Mutating a nanobody against a clan AA aspartic protease

A histidine, able both to form hydrogen bonds and to pack against other side chains, sits in a loop at the site studied here, among strands that mix nonpolar and acidic residues. The target is a clan AA aspartic protease from Methanomicrobia, and the binder is a nanobody. All structures and outcomes below come from computation, and none has been measured in an experiment.

Target sequence: MIEGFVNDGLEPMVELELITEGETEKIFAVVDTGFNGHLCLAENQIDKMDLTYVGTDLFELGNGEVVENDVFSGRIIFDERECDVLTIISTSPDVLIGTSLLKTKTFLVDFVDRKVRIKDKEARQ

Starting nanobody: QVQLQESGGGLVQAGGSLRLSCAASGNIDSIILTGWYRQAPGKEREFVAGIHGGGTFYADSVKGRFTISRDNAKNTVYLQMNSLKPEDTAVYYCAALDDDDLKWYWGQGTQVTVSS

Computed backbone of the complex, before any changes:
């Protein structure tokens, strides 16, 4: 189970660990249900993760424009599990977690108590 | 679980051609990327070519010489390697990323040797 918070900008935030050279570094990411990928790294975070180029993919922007972006493979710890993920790199300062990391999980956001929870479906036992 | 089996490696003279095959089996429905990687002795493994969705992607060193393709009926990805150079000598690995368990799966590799 992951516990997080809603920030002052009303964005759901969770912690994940980026893996580089056998070390880990904890960062906060925005959970973005409008993003269908695994991860979108901020440019200033790329040194905190071992990245391997794996190709280019097409992305549609909010204005309908289609752009190509380089895709990298990297390794994170998410929900206490080491994961191989695909990531793009953005000039935005935000790190995003997409719905592909949430496929098997429940995602709860409480805007009153400012709490976020991500857990496996079976956690209710 | 995904199993990958490479074939088609061998010894070829410079300027020659080889076609590598990567047959996938097991729980393959959630594979989102299949690619070819290579590793020469004493060097790091490097990306060669990949196929993701409807797109194909190539390292700069192989563009125009190598072509990746897929036969969905056979669950097989191919790498056609033309105009081979001694620098292309390496073990070639097939790899696939499974989106359900978030893991890379690798084949055992196939040796490609290009003699001058």
């Amino acid at each position: 189970m992951i516990e997080g918070f809603v920030n002052d900008g009303l964005e759901p935030m969770v912690e994940l660990e980026l893996i580089t050279e056998g070390e880990t570094e904890k960062i906060f990411a925005v959970v973005d249900t409008g993003f269908n990928g695994h991860l979108c790294l901020a440019e200033n975070q790329i040194d905190k993760m071992d990245l391997t180029y794996v190709g280019t993919d097409l992305f549609e922007l909010g204005n309908g424009e289609v752009v190509e972006n380089d895709v990298f493979s990297g390794r994170i710890i998410f929900d206490e599990r080491e994961c191989d993920v695909l990531t793009i790199i953005s000039t935005s300062p935000d790190v995003l977690i997409g719905t592909s990391l949430l496929k098997t999980k429940t995602f709860l956001v409480d805007f009153v108590d400012r709490k976020v929870r991500i857990k496996d479906k079976e956690a209710r036992q | 679980q995904v199993q990958l089996q490479e074939s088609g490696g061998g010894l070829v003279q410079a300027g020659g051609s080889l076609r590598l095959s990567c047959a996938a089996s097991g729980n393959i429905d959630s594979i989102i990327l299949t690619g070819w990687y290579r590793q020469a002795p004493g060097k790091e493994r490097e990306f060669v070519a990949g196929i993701h969705g409807g797109g194909t992607f190539y390292a700069d060193s192989v563009k125009g010489r190598f072509t990746i393709s897929r036969d969905n009926a056979k669950n097989t990805v191919y790498l056609q390697m033309n105009s081979l150079k001694p620098e292309d000598t390496a073990v070639y690995y097939c790899a696939a990323l499974d989106d359900d368990d978030l893991k890379w799966y690798w084949g055992q590799g196939t040796q490609v040797t290009v003699s001058s």

Residues are numbered sequentially along each chain, without an antibody numbering scheme. Each step mutates the baseline, meaning the best design so far, and is compared with it.

Step 1. What does F57->N do in the binder's CDR2 loop? Prediction: Binding is expected to stay about the same, and the baseline is kept. F57 lies against target G55 and T56, whereas asparagine touches only G55. The aromatic ring appears to be dispensable on this strand.

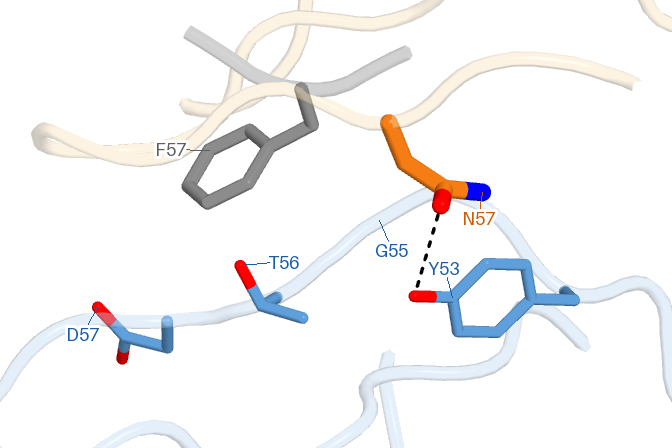
F57->N, with the old side chain in gray, the new one in orange, and target Y53, G55, T56 and D57 in blue. Only one of the repeated predictions is pictured each time, with dashes for its possible hydrogen bonds; a bond that most other predictions lack is treated as absent in the text.

Step 2. How does H52->L, also in CDR2, affect the complex? Prediction: It is predicted to stabilize the complex and joins the baseline. Histidine forms a hydrogen bond with target D57, while leucine rests against target V71. A nonpolar contact may be worth more here than a hydrogen bond that water can replace.

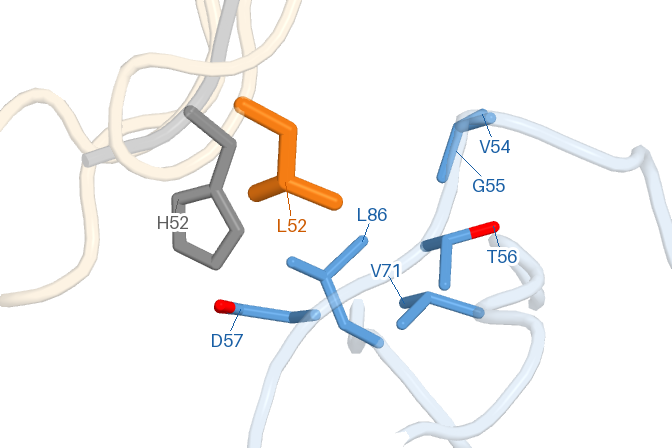
H52->L beside target V54, D57, V71 and L86.

Step 3. What follows from L52->T + F57->L? Prediction: The variant is expected to be a weaker binder and is set aside. In the baseline, L52 meets target V71 and F57 covers target G55 and T56. The variant cannot be placed reliably, so its contacts are unknown. Shortening binder residue 52 may cost the V71 contact, but the two mutations cannot be judged separately.

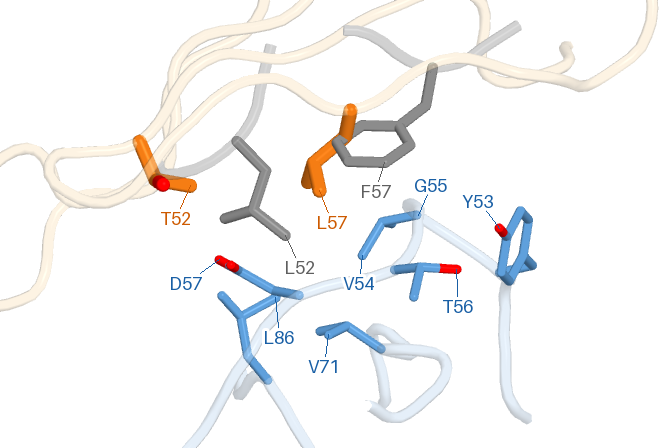
L52->T + F57->L with target G55, T56, D57 and V71.

Step 4. What happens with D99->Q in CDR3? Prediction: The nanobody is far less likely to bind, by the model, so D99 stays. The aspartate has a hydrogen bond to target H38 and a salt bridge to target K103. Glutamine is longer and uncharged, so it cannot form that salt bridge. This is a plausible cause, although no dependable structure of the variant complex emerges.

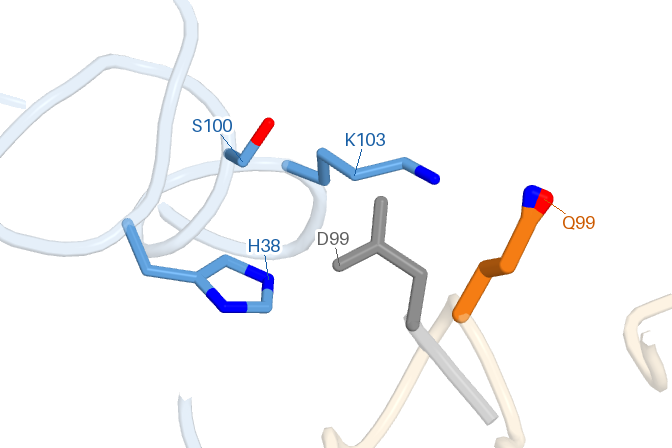
D99->Q, overlaid on the baseline pose, near target H38, S100 and K103.

Step 5. How does the binder fare with L97->F in CDR3? Prediction: The mutation is predicted to strengthen binding and is carried forward. In the baseline, leucine touches only target L86, whereas phenylalanine also reaches target H38 and D84. The broad ring seems to fill the space between the strand and the histidine's loop.

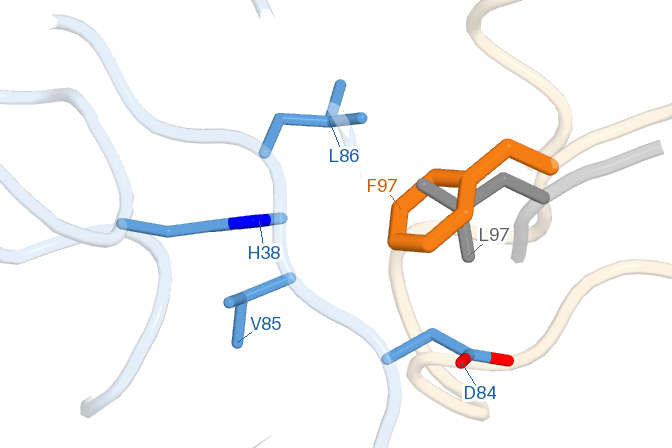
L97->F among target H38, D84, V85 and L86.

Step 6. What does F97->D do at the same position? Prediction: It is predicted to destabilize the complex greatly, and F97 is retained. The ring that contacts target H38, D84 and L86 is gone, and the variant's placement is uncertain. A carboxylate here would probably be repelled by D84 and poorly solvated next to L86.

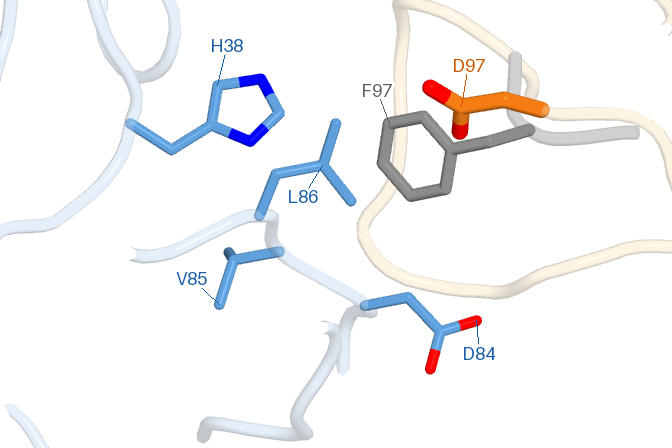
F97->D, overlaid on the baseline pose, with target H38, D84, V85 and L86.

Step 7. What comes of exchanging isomers with L102->I in CDR3? Prediction: A weaker binder is expected, so the baseline keeps L102. Both residues form a backbone-to-backbone hydrogen bond with target D84 and touch target C83 and L101. Isoleucine adds packing on target D84 and V85 but loses H38. Branching closer to the backbone may fit this spot less well, even with similar hydrophobicity.

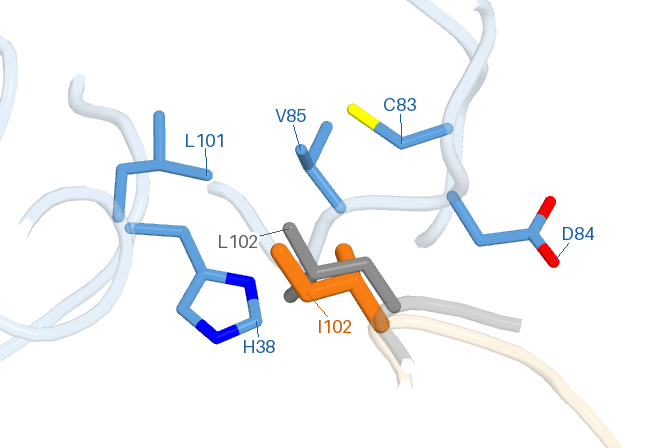
L102->I next to target H38, C83, D84, V85 and L101.

Step 8. What is the effect of D100->G in CDR3? Prediction: Modelled binding is essentially unchanged, and the baseline stands. D100 has a salt bridge with target K103, while glycine makes no lasting contact with the target. Binder D99 pairs with the same lysine, which may make a second acid unnecessary.

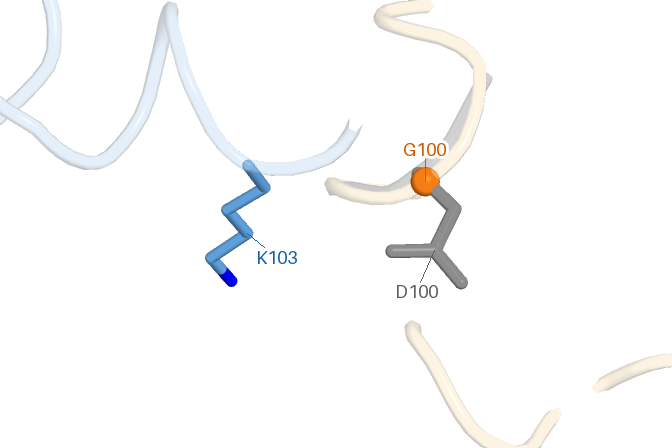
D100->G and target K103.

Step 9. How does F57->I + L102->N turn out? Prediction: By the model, this variant is much less likely to bind, and neither mutation is kept. It has no reliable pose to compare with the baseline, where F57 lies on target G55 and T56, and L102 on target H38, C83 and L101. A polar amide may be ill suited to the largely nonpolar surroundings of L102, but the change at binder position 57 could also contribute.

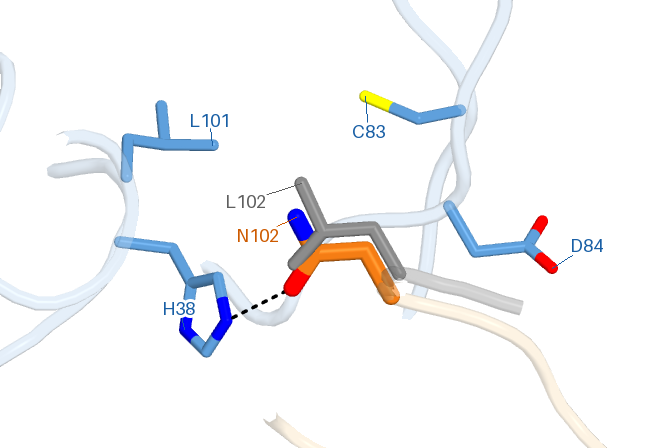
L102->N with target H38, C83, D84 and L101.

Step 10. What does a larger ring, F97->W, bring? Prediction: It is predicted to weaken binding sharply, so F97 remains. Tryptophan keeps target D84 and L86 and adds V85, but no longer meets H38. Elsewhere, binder W104 gains target L86, while binder L52 loses target V71 and binder F57 loses target G55. The extra bulk seems to shift the nanobody enough to loosen CDR2.

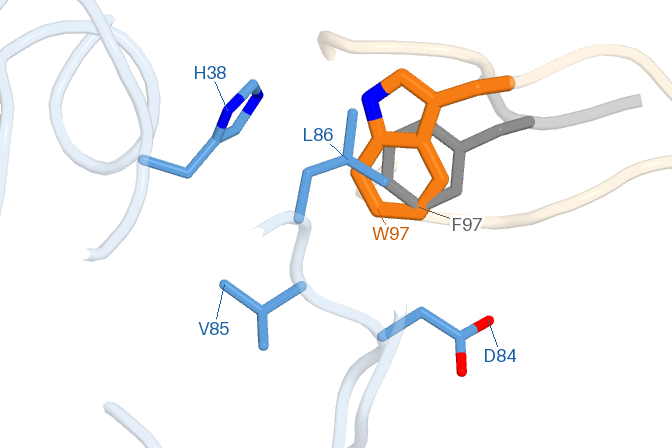
F97->W beside target H38, D84, V85 and L86.

Step 11. What results from D99->Y? Prediction: The variant is expected to be a much weaker binder and is dropped. Tyrosine lies against target H38, L86 and S100 and forms hydrogen bonds with H38 that involve backbone atoms, but the salt bridge to target K103 disappears. Binder F97 and D100 gain packing on target V85 and K103 respectively, while framework F47 loses target Y53. Together with D99->Q, this suggests that added contacts do not make up for losing a short, charged side chain here.

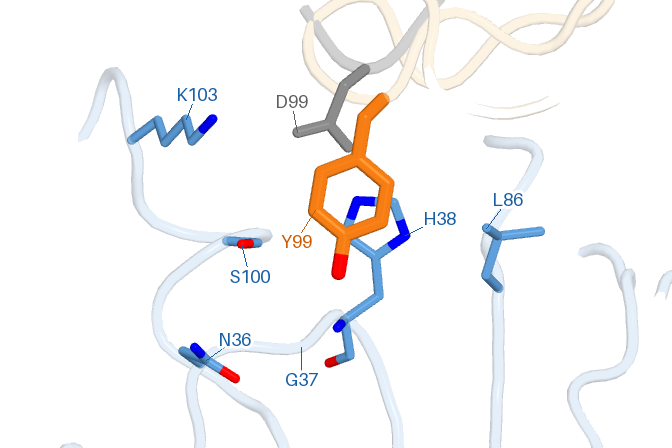
D99->Y among target H38, L86, S100 and K103.

Step 12. How does F57->T affect binding? Prediction: It is predicted to strengthen binding and enters the baseline. Threonine keeps the contact with target G55 and replaces packing on target T56 with hydrogen bonds to that residue's backbone and side chain. Asparagine makes no such bonds in step 1, so the gain probably depends on a well-placed hydroxyl more than on polarity alone.

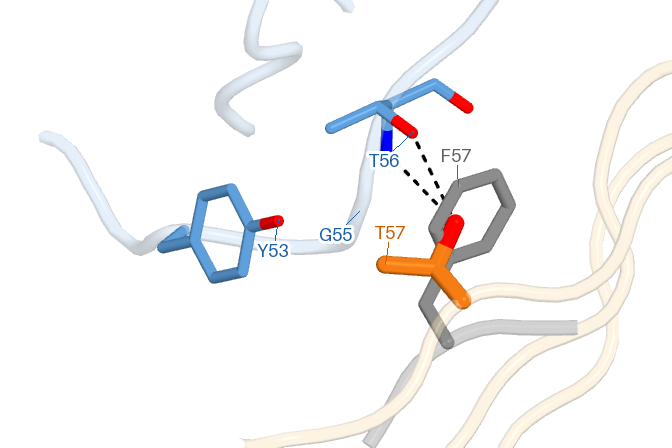
F57->T against target Y53, G55 and T56.

Step 13. With T57 now in the binder, what does F97->W do? Prediction: A large destabilization of the complex is again predicted, and the baseline holds. Tryptophan once more trades target H38 for V85. Binder T57 also loses a hydrogen bond to target T56, and binder L102 loses contact with H38. The same outcome in both backgrounds supports the idea that the ring is too large.

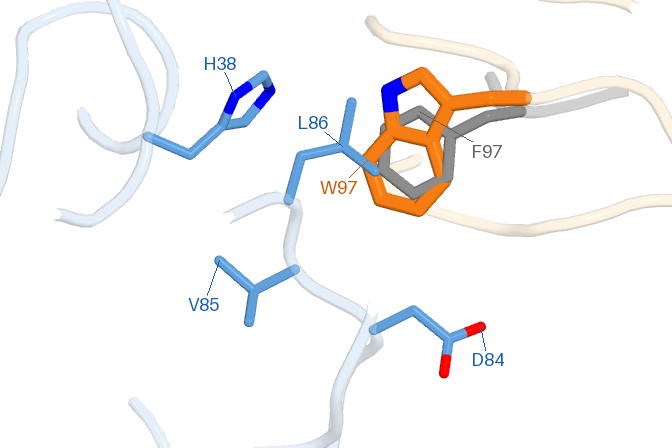
F97->W with target H38, D84, V85 and L86.

Step 14. What comes of T57->S + F97->I? Prediction: The variant is about as likely to bind as the baseline, by the model, and is not adopted. Serine preserves threonine's contacts with target G55 and T56. Isoleucine touches target V85 and L86, giving up H38 and D84. Binder T34 replaces binder L33 on target V54, binder Y37 gains target T52 and Y53, and binder W104 loses its hydrogen bond to target S73. These gains and losses may offset each other.

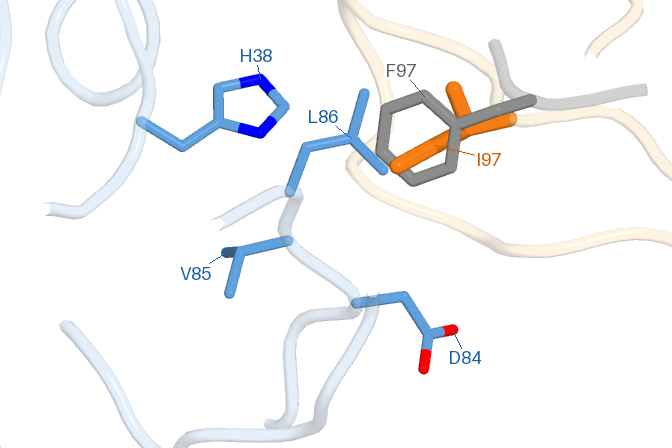
F97->I near target H38, D84, V85 and L86.

Step 15. What happens when the binder takes G55->I + W104->L, in CDR2 and CDR3? Prediction: It is expected to be a stronger binder and becomes the baseline. The glycine has no stable contact, whereas isoleucine reaches target D57 and L58. Leucine keeps the hydrogen bond from its backbone to target D84, but gives up tryptophan's packing on target V54, S73 and D84 and its hydrogen bond to S73. Framework Y37 now touches target T52 and bonds to the backbone of target Y53. The gain could come from the new CDR2 packing, from a shift allowed by the smaller leucine, or from both.

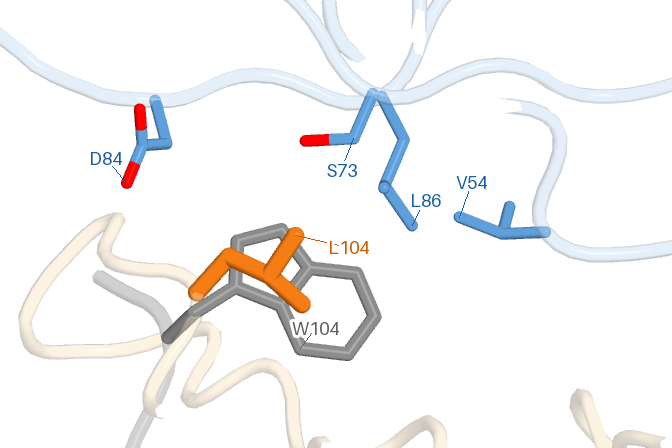
W104->L beside target V54, S73, D84 and L86.

Step 16. What does D101->E do in the binder's CDR3? Prediction: No clear change in binding is predicted, so D101 stays. Aspartate has no persistent target contact, while glutamate forms a hydrogen bond through its backbone to target R81. That added bond appears to count for little.

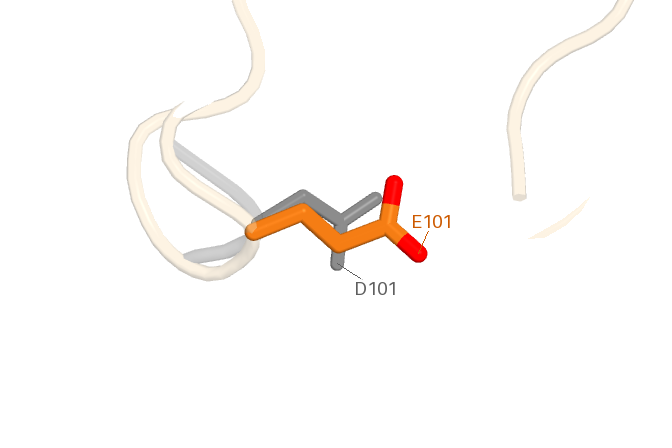
D101->E, with no target residue close enough to be drawn.

The best design is the baseline from step 15, which carries H52->L + G55->I + F57->T + L97->F + W104->L. It is expected to be a much stronger binder than the starting nanobody, and its interface is modelled with confidence.

Final nanobody: QVQLQESGGGLVQAGGSLRLSCAASGNIDSIILTGWYRQAPGKEREFVAGILGGITTYADSVKGRFTISRDNAKNTVYLQMNSLKPEDTAVYYCAAFDDDDLKLYWGQGTQVTVSS

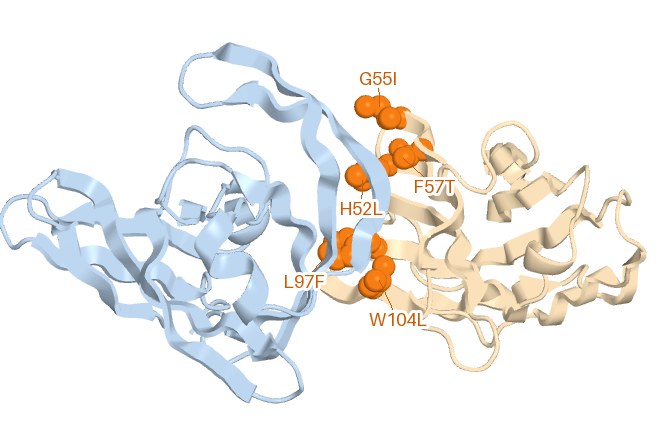
The final complex, with the target in pale blue, the binder in pale orange, and side chains that differ from the start as orange spheres.

Against this target, the predictions favor a CDR3 that spans the strand from C83 to L86 and the loop residues H38 and K103. Binder position 97 suits phenylalanine, which touches both the strand and H38, although isoleucine is tolerated alongside serine at 57. Position 99 favors aspartate, paired with target H38 and K103. Position 102 favors leucine against target C83, and the backbones of binder residues 102 and 104 both bond to target D84. Binder positions 100 and 101 appear more forgiving.

In CDR2, the predictions favor leucine at 52 against target V71 and a small hydroxyl side chain at 57 to bond with target T56. Isoleucine at binder position 55, against target D57 and L58, is favored together with leucine at 104. Binder I32, L33, Y37 and F47 complete the interface on target L86 and T52 to V54. The changes to avoid, by the model, are tryptophan or aspartate at 97, glutamine or tyrosine in place of the acid at 99, and isoleucine at 102, as well as the pairs L52->T + F57->L and F57->I + L102->N.